A small serine sits amid arginines and leucines on a helix of the target, UPF0102 protein EV191_106127 from Actinomycetota. This helix and the loop and strand that follow it form the site for a nanobody (VHH) of 113 residues. Every structure here is computed, and every verdict on binding comes from assessing those models, with nothing measured.

Target sequence, possibly one domain of the protein: MVLTGNGQSGYNNILGERGELLAARHLRARGLTVLARNWRCSDGELDLVAGVADRLVVCEVKTRTGAAFGRPGEAVTAAKARRIRRLTSLWLANQRASWNGVRFDVIEILLSAGEPPRITHHEDVF

Starting nanobody: EVQLVESGGGVVQPGGSLRLSCVASRIDSPPLMHAWYRQTPGNQRDWLATIYVNDRTFYADSVKGRFTVSRDNAKNTVYLQMNSLRPEDTALYYCRDIIYDYWGQGTLVTVSS

Backbone model:
Amino acid sequence: MVLTGNGQSGYNNILGERGELLAARHLRARGLTVLARNWRCSDGELDLVAGVADRLVVCEVKTRTGAAFGRPGEAVTAAKARRIRRLTSLWLANQRASWNGVRFDVIEILLSAGEPPRITHHEDVF
Amino acid sequence: EVQLVESGGGVVQPGGSLRLSCVASRIDSPPLMHAWYRQTPGNQRDWLATIYVNDRTFYADSVKGRFTVSRDNAKNTVYLQMNSLRPEDTALYYCRDIIYDYWGQGTLVTVSS
């Protein structure tokens, strides 16, 4: 039975938030400083913004359950990539720090019952 | 494929003005984040000015008040208006698309009497 409406939306929000917290922890463990989570403006949202040295790393986070039919590794569409790039320029326009480059990553989080989360980090993929 | 081409460099007397252009070809969207740099022989490229997708601009202290960055989205062009030029502004000037990490080839500005 497929659940719809507020119940499924609430469950998916909780899964998404857990996935983003895991992704943020993953980035910190790799030496990045997390600068923003779920940054929103009138034009949209960025999932994670992080930095290392003078390079900005913008991460799209995809969270899936082990019971889902989706596959890890689905590419960010060209339209979404353009949107993320535009949002990145807007985020940077509001910062005081200077950055000497931007990298766009995807972090996939697979949550399976009875197993630790699996994290796959695709660097510089769009 | 994106190409950035700077133009507008040349020889000018101290106190003069020049306007540099940076044209982007084969871009499906307006400039998102462009910057101007300059380089003298034996030195690293120095950042001068940045313009963002929302038209906010930022300037290095060395050029603030003398240089103005702007853009024309219809022409996919970013400009650097340089006023009150000094001999120390003599350099090779580059534009860069920071989001896509593309550099132009540079245009030479010489300020001398």
């Amino acid at each position: 039975m497929v659940l719809t409406g507020n119940g499924q939306s609430g469950y998916n929000n909780i899964l998404g938030e857990r996935g983003e917290l895991l992704a943020a922890r993953h980035l910190r463990a790799r030496g990045l400083t997390v600068l923003a989570r779920n940054w929103r403006c009138s034009d949209g949202e960025l999932d994670l913004v992080a930095g290392v040295a003078d390079r900005l790393v913008v991460c799209e986070v995809k969270t899936r359950t082990g019971a889902a039919f989706g596959r890890p590794g689905e590419a960010v569409t060209a339209a979404k990539a353009r949107r993320i790039r535009r949002l990145t320029s807007l985020w940077l326009a509001n910062q005081r720090a200077s950055w000497n480059g931007v990298r766009f990553d995807v972090i996939e989080i697979l949550l399976s019952a009875g197993e630790p989360p699996r994290i796959t980090h695709h660097e510089d993929v769009f | 494929e994106v190409q950035l081409v700077e133009s507008g460099g040349g020889v000018v007397q101290p106190g003069g003005s020049l306007r540099l252009s940076c044209v982007a070809s084969r871009i499906d969207s307006p400039p998102l984040m462009h910057a101007w740099y300059r380089q003298t022989p034996g030195n690293q490229r120095d950042w001068l000015a940045t313009i963002y997708v929302n038209d906010r601009t930022f300037y290095a202290d060395s050029v603030k008040g003398r240089f103005t960055v702007s853009r024309d989205n219809a022409k996919n062009t970013v400009y650097l208006q340089m006023n009150s030029l000094r001999p120390e502004d003599t350099a090779l000037y580059y534009c860069r698309d920071i989001i896509y990490d593309y550099w132009g080839q540079g245009t030479l500005v010489t300020v001398s009497s």

Residues are numbered sequentially along each chain, with no antibody numbering scheme. At the start, the nanobody's CDR1 and CDR2 lie against the target helix between R85 and A93, while CDR3 reaches target R85, N100 and F104. Each round mutates the nanobody that is best so far, called the current lead.

## Round 1: M33V and D101N

M33 in CDR1 rests against target L92, and D101 in CDR3 has no steady contact. With both mutated, predicted affinity is about the same, and the starting design remains the lead.

The shorter V33 meets target S89, while N101 stays free. Framework residues Y37 and W47 reach target N100 and S98, but binder L32 and V53 lose their backbone hydrogen bonds to S89. These gains and losses may cancel.

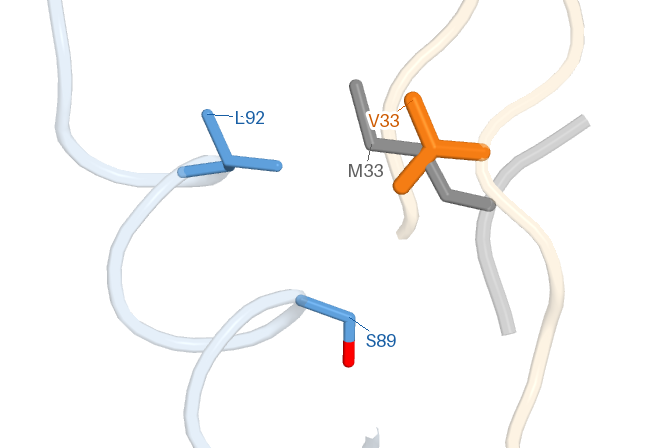
M33V beside target S89 and L92, with the old side chain in gray, the new one in orange and target residues in blue. Throughout, dashed lines are the polar contacts of just the one model drawn; a bond that most other predictions lack is treated as absent in the text.

## Round 2: F58N

F58 in CDR2 only grazes target A93. The predicted effect of an asparagine here is neutral, so the lead stands.

The new amide hydrogen-bonds to target S98, which a phenyl ring cannot do. Binder Y37 and R56 also gain bonds to the target loop, but the backbone bonds to S89 disappear again, perhaps offsetting the benefit.

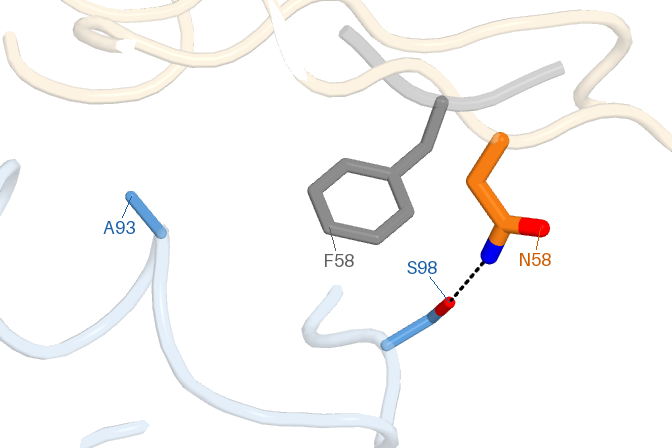
F58N with target A93 and S98.

## Round 3: Y52R and R56T

In CDR2, Y52 lies against target L92 and A93, and R56 hydrogen-bonds to the backbone of A93. The double mutant is predicted to bind far more weakly and is dropped.

It has no reliable bound model. Arginine probably suits the nonpolar patch poorly, and threonine may be too short to reach the backbone, but either could be responsible.

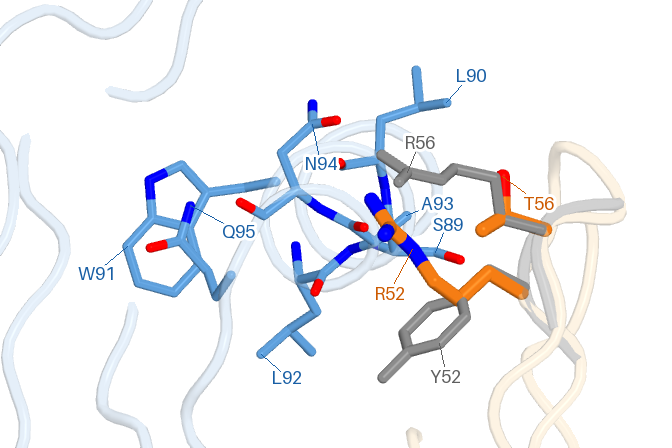
Y52R and R56T laid onto the lead's pose, near target S89 through Q95.

## Round 4: F58N and D101N

Binder F58 skims target A93, and binder D101 has no regular partner. Predicted affinity increases with this pair, which becomes the current lead.

N58 bonds to target S98, Y37 to target N100, and R56 to the backbone of target Q95, much as in round 2. The added mutation is D101N, yet N101 makes no steady contact. Removing a negative charge may help indirectly, though the contacts do not show how.

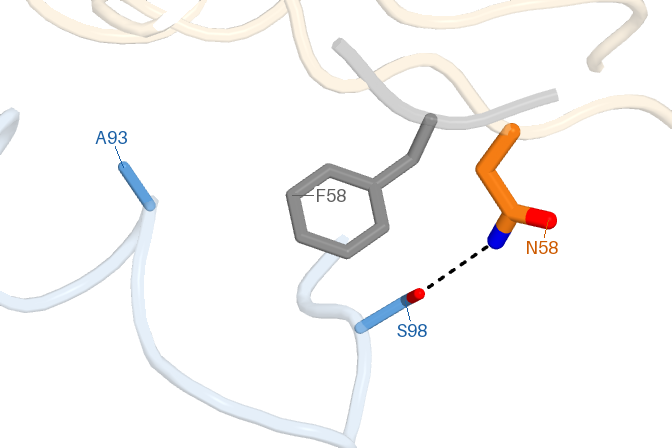
F58N alongside target A93 and S98.

## Round 5: N54P and N58F

In CDR2, N54 now touches target A93, and N58 bonds to target S98. The predicted effect is strongly negative, and the lead keeps both asparagines.

The variant cannot be placed with confidence. Phenylalanine gives up the S98 bond, but the starting design accommodates it, so suspicion falls more on proline, which could distort the CDR2 turn.

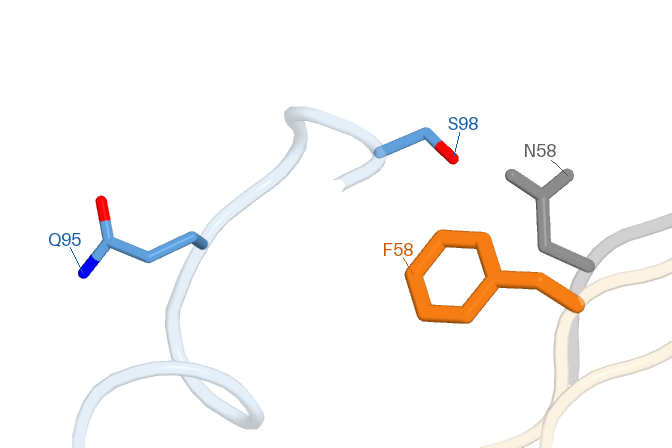
N58F with target Q95 and S98.

## Round 6: Y52W and Y100E

Binder Y52 covers target L92 and A93, while Y100 in CDR3 leans on target R85. Predicted affinity decreases sharply, and the pair is set aside.

No dependable pose emerges. Glutamate might seem a natural partner for arginine, but it removes a ring that can lie along that long side chain. Tryptophan may also be too large at 52, and the two effects cannot be separated.

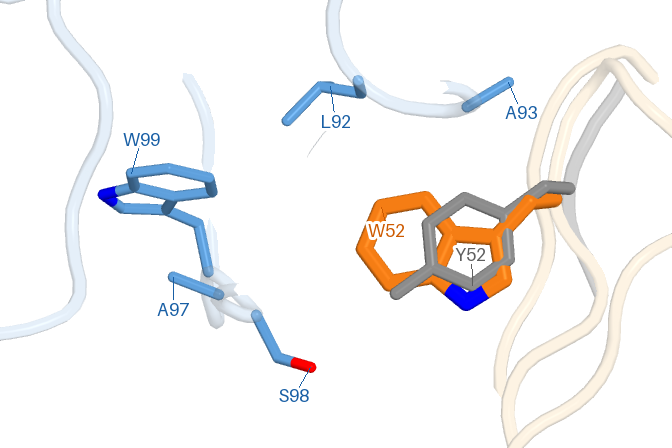
Y52W laid onto the lead's pose, with target L92, A93, A97, S98 and W99.

## Round 7: S29F and M33L

In CDR1, S29 has no steady contact, and M33 sits against target L92. This variant is predicted to bind more weakly, leaving the lead in place.

F29 finds no partner, and L33 only brushes L92. Leucine may fit this spot less well than flexible methionine, although an effect of F29 on the loop is also possible.

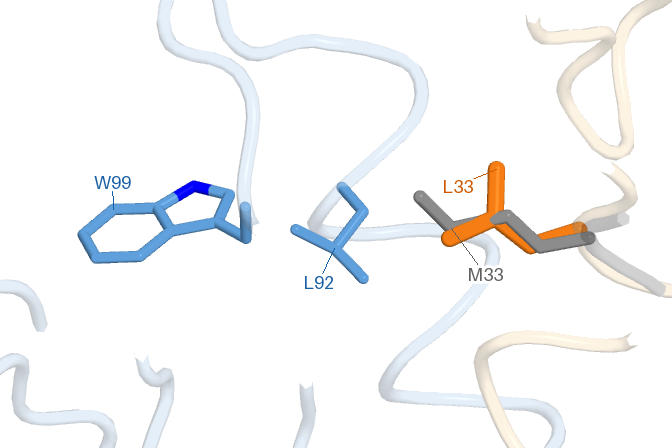
M33L with target L92 and W99.

## Round 8: I99V

I99 in CDR3 is in contact with target R85 and S89. Trimming it to valine has a negative predicted effect, so the lead retains isoleucine.

V99 keeps both partners and even adds target F104, so the contacts do not explain the result. A longer list of neighbors need not mean a better fit.

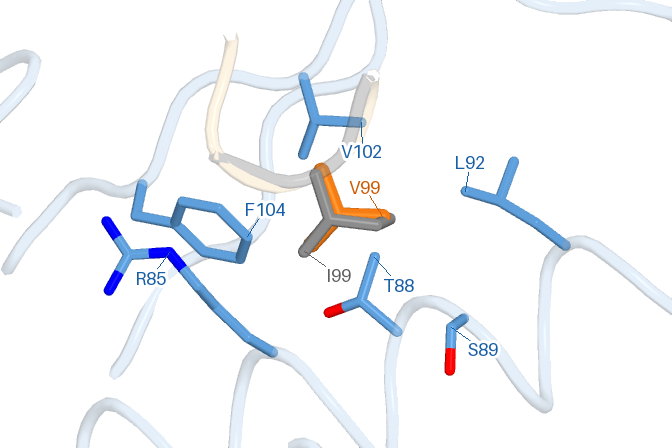
I99V among target R85, T88, S89, L92, V102 and F104.

## Round 9: V53F and R56S

Binder V53 nestles against target S89 and L90, and R56 bonds to the backbone of target A93 and Q95. Predicted affinity decreases, and neither mutation is kept.

F53 shifts toward target R86 and makes a backbone bond to S89, while S56 hardly reaches A93. Binder Y37 also loses its bond to target N100. New contacts along the helix apparently fail to make up for the lost hold on its end and the loop beyond.

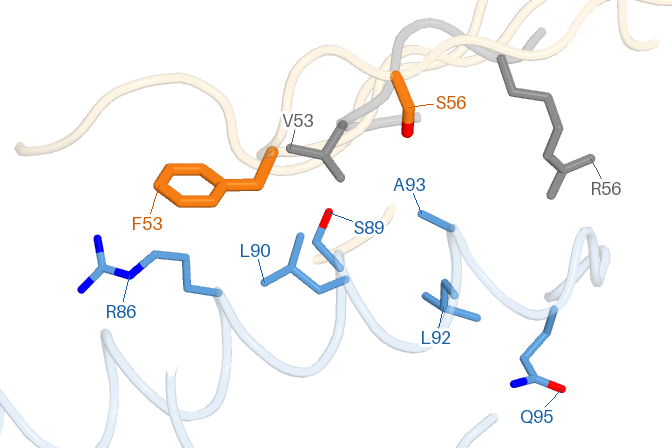
V53F and R56S with target R86, S89, L90, L92, A93 and Q95.

## Round 10: R96Y

Binder R96 in CDR3 hydrogen-bonds to both the backbone and the side chain of target N100. With tyrosine here, the nanobody is predicted to bind far more weakly, and the lead is unchanged.

No convincing complex forms in the model. As a lone mutation, this shows that the position matters. A rigid, uncharged ring probably cannot replace a flexible, positively charged donor reaching into the target loop.

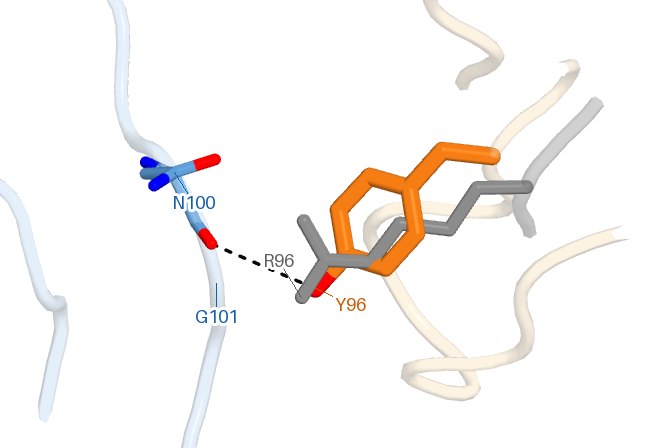
R96Y with target N100 and G101.

## Round 11: V53T and R96Y

Binder V53 contacts target S89 and L90, and binder R96 holds target N100. The predicted effect is strongly negative, so this pair is discarded.

The pose is again uncertain. R96Y does this much damage alone, so the round says little about threonine at 53.

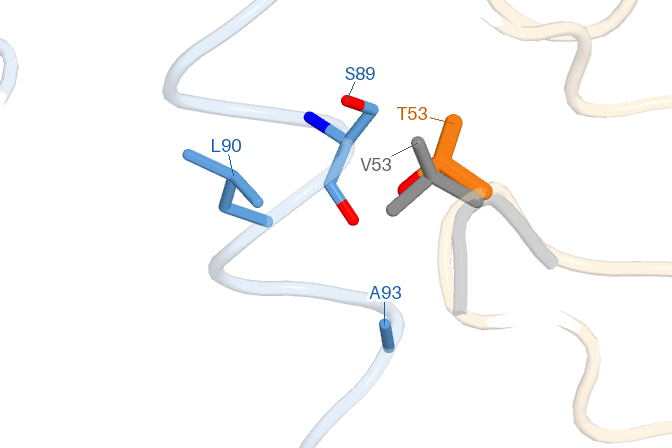
V53T laid onto the lead's pose, beside target S89, L90 and A93.

## Round 12: L32W

L32 in CDR1 rests on target R85. Enlarging it to tryptophan leaves predicted affinity essentially level, and the lead stays as it is.

W32 spreads across target R82, R85, R86 and S89. A broad aromatic ring is a plausible match for arginine side chains, but here the wider contact brings no clear predicted gain.

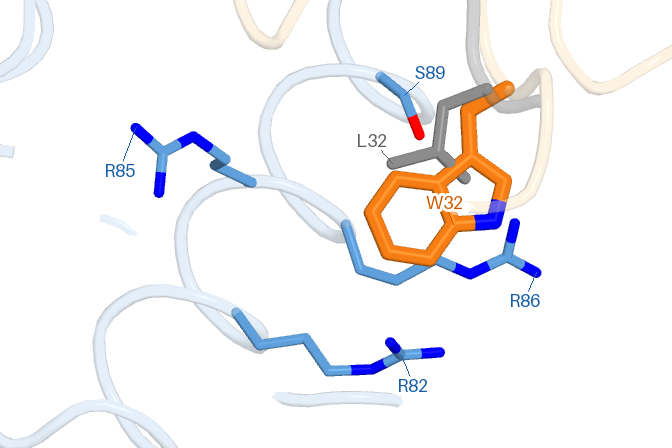
L32W with target R82, R85, R86 and S89.

## Round 13: P31L

P31 in CDR1 makes no lasting contact with the target. The leucine variant is predicted to bind more tightly and takes over as the current lead.

L31 makes no steady contact either, so the explanation is probably indirect. Replacing one of two consecutive prolines may let CDR1 settle better against the helix.

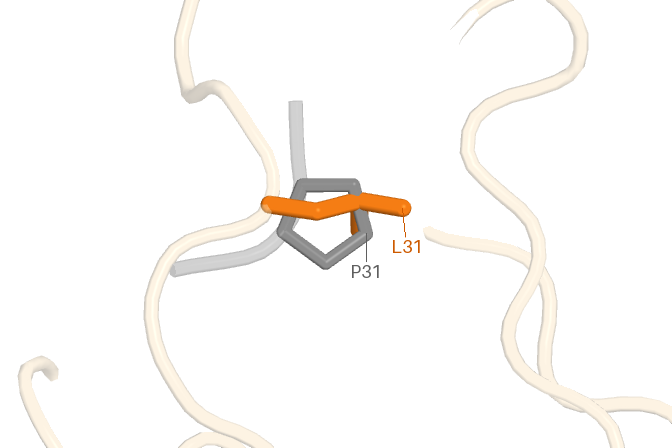
P31L, with no target residue close enough to be drawn.

## Round 14: Y52P and R96H

Binder Y52 lies on target L92 and A93, and binder R96 bonds to target N100. Predicted affinity decreases steeply, and the lead keeps both residues.

The model offers no trustworthy pose. Proline removes the aromatic cover from the helix, and histidine is shorter than arginine and mostly uncharged. Either change might be enough.

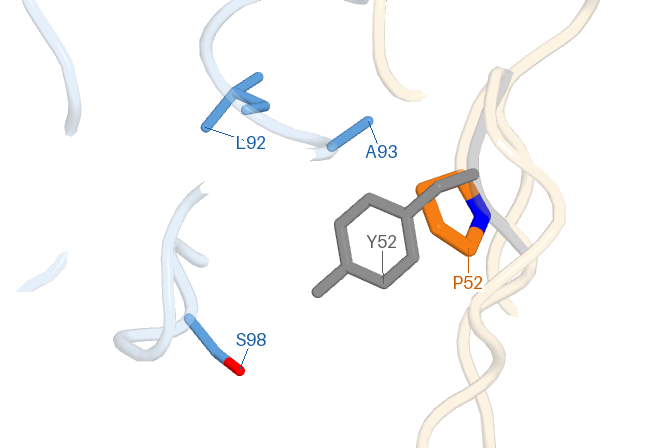
Y52P laid onto the lead's pose, with target L92, A93 and S98.

## Round 15: R96S and I98L

In CDR3, R96 bonds to target N100, while I98 lightly touches target G101 and V102. This mutant is predicted to bind much more weakly and goes no further.

Its placement is unresolved. Serine probably cannot span the distance to N100, in keeping with round 10, though a contribution from L98 cannot be excluded.

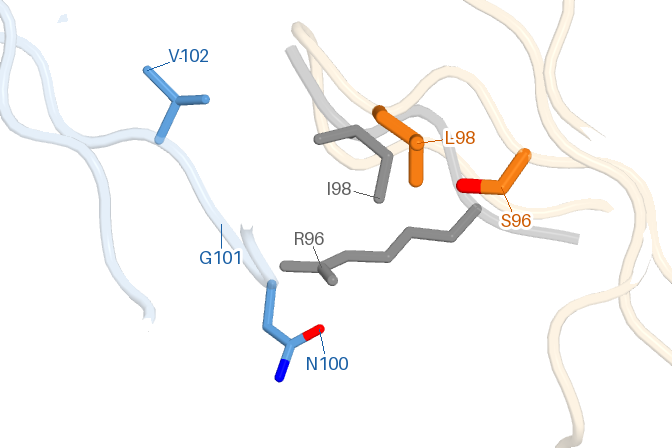
I98L and R96S with target N100, G101 and V102.

## Round 16: M33V, H34I and I99V

Binder M33 touches target L92, H34 has no steady contact, and I99 meets target R85 and S89. Together the mutations have a positive predicted effect, and all three enter the current lead.

V33 moves to S89, V99 adds target F104, and I34 remains out of contact. Binder I98 now forms a backbone-to-backbone hydrogen bond with target V102, while N54 and R56 gain bonds to the backbone of target A93 and L92. The smaller side chains may let the chains sit closer. Since I99V alone is unfavorable in round 8, context seems to matter, and no single mutation can take the credit.

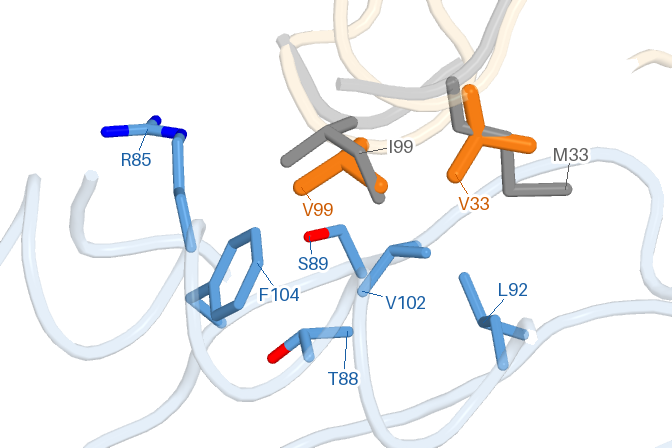
I99V and M33V among target R85, T88, S89, L92, V102 and F104.

## Round 17: N54S, N58T and I98F

Binder N54 bonds to the backbone of target A93, N58 to target S98, and I98 to target V102 through its own backbone. A large decrease in predicted affinity follows, and the lead is retained.

No pose is well supported. The shorter polar side chains may miss their partners, and phenylalanine may crowd the backbone pairing, but the cause cannot be singled out.

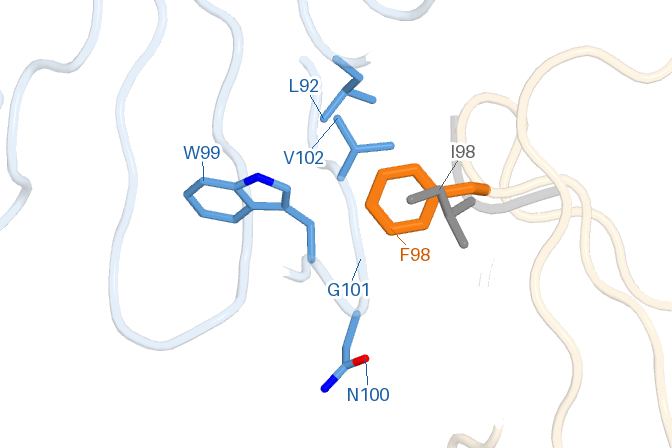
I98F with target L92, W99, N100, G101 and V102.

## Round 18: L32W and R96K

Binder L32 now contacts target R85 and S89, and binder R96 bonds to the backbone and side chain of target N100. Predicted affinity increases, making this variant the current lead.

W32 spans target R82, R85, R86 and S89, and K96 preserves the bond to the N100 backbone. Binder P30 reaches R82 and I98 settles against target N100 and G101, although V99 gives up some packing and N54 loses its bond to A93. Lysine is long and positively charged, which probably explains why it is accepted. L32W is neutral on an earlier lead, so the gain may come from K96, the pairing or the changed background.

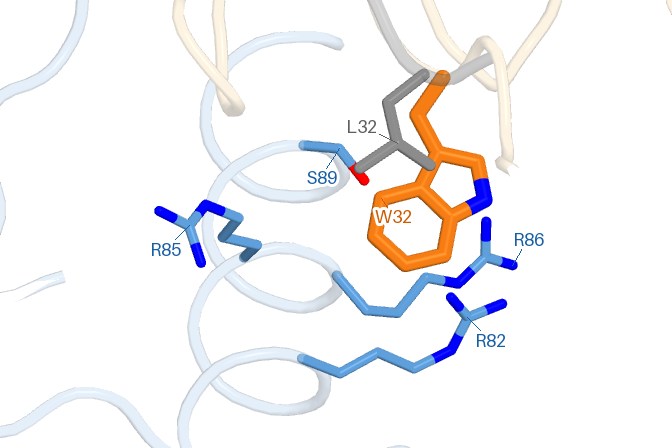
L32W against target R82, R85, R86 and S89.

## Round 19: N54T, V99L and Y100F

Binder N54 now just grazes target A93. V99 makes a backbone bond to target R85 and touches T88 and S89, and Y100 rests on R85. Predicted affinity holds about steady, so the lead is unchanged.

T54 sits against A93, L99 keeps valine's contacts and adds packing on R85, and F100 stays on R85. The tyrosine hydroxyl appears dispensable in this combination.

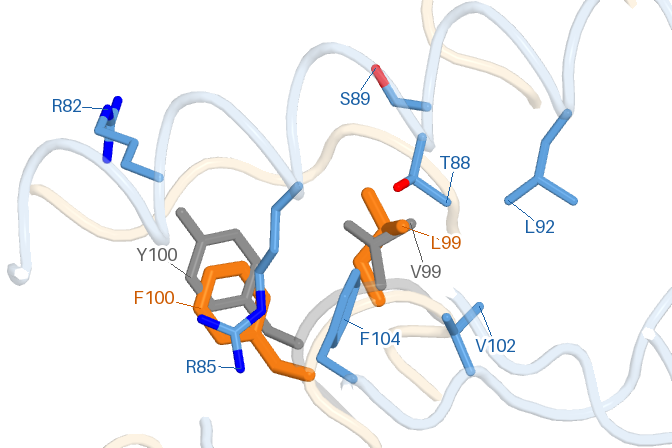
V99L and Y100F with target R82, R85, T88, S89, L92, V102 and F104.

## What the target wants

The best design is the lead from round 18, carrying P31L, L32W, M33V, H34I, F58N, R96K, I99V and D101N. It is predicted to bind far more tightly than the start, with a confidently modelled interface.

Final nanobody: EVQLVESGGGVVQPGGSLRLSCVASRIDSPLWVIAWYRQTPGNQRDWLATIYVNDRTNYADSVKGRFTVSRDNAKNTVYLQMNSLRPEDTALYYCKDIVYNYWGQGTLVTVSS

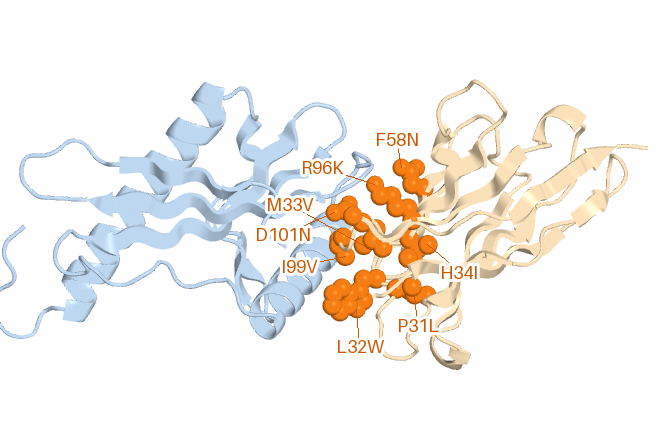
The whole final complex, with the target in pale blue, the nanobody in pale orange and side chains that differ from the start as orange spheres.

Along the target helix, the predictions favor nonpolar and aromatic cover. Binder W32 and Y100 lie on the arginines, with leucine also workable at 32 and phenylalanine at 100. Compact aliphatic residues at 33, 53 and 99 surround target S89, and Y52 covers target L92 and A93.

From the helix end onward, they favor hydrogen bonds. Binder R56 reaches the backbone of target A93 and Q95, N58 meets target S98, and Y37 and a long, positive residue at 96 hold target N100. Binder I98 and N101 bond to the backbone of target V102. Positions without direct contact also deserve attention, as P31L shows.

The clearest thing to avoid is tyrosine at binder 96. Variants with histidine or serine there, or with Y52 or R56 replaced, also have lower predicted affinity, as do those with proline at 54, glutamate at 100 or a substitute for I98, though all of these come with other mutations. Overall, the predictions favor keeping the hold on the target loop while adjusting the packing along the helix in combinations.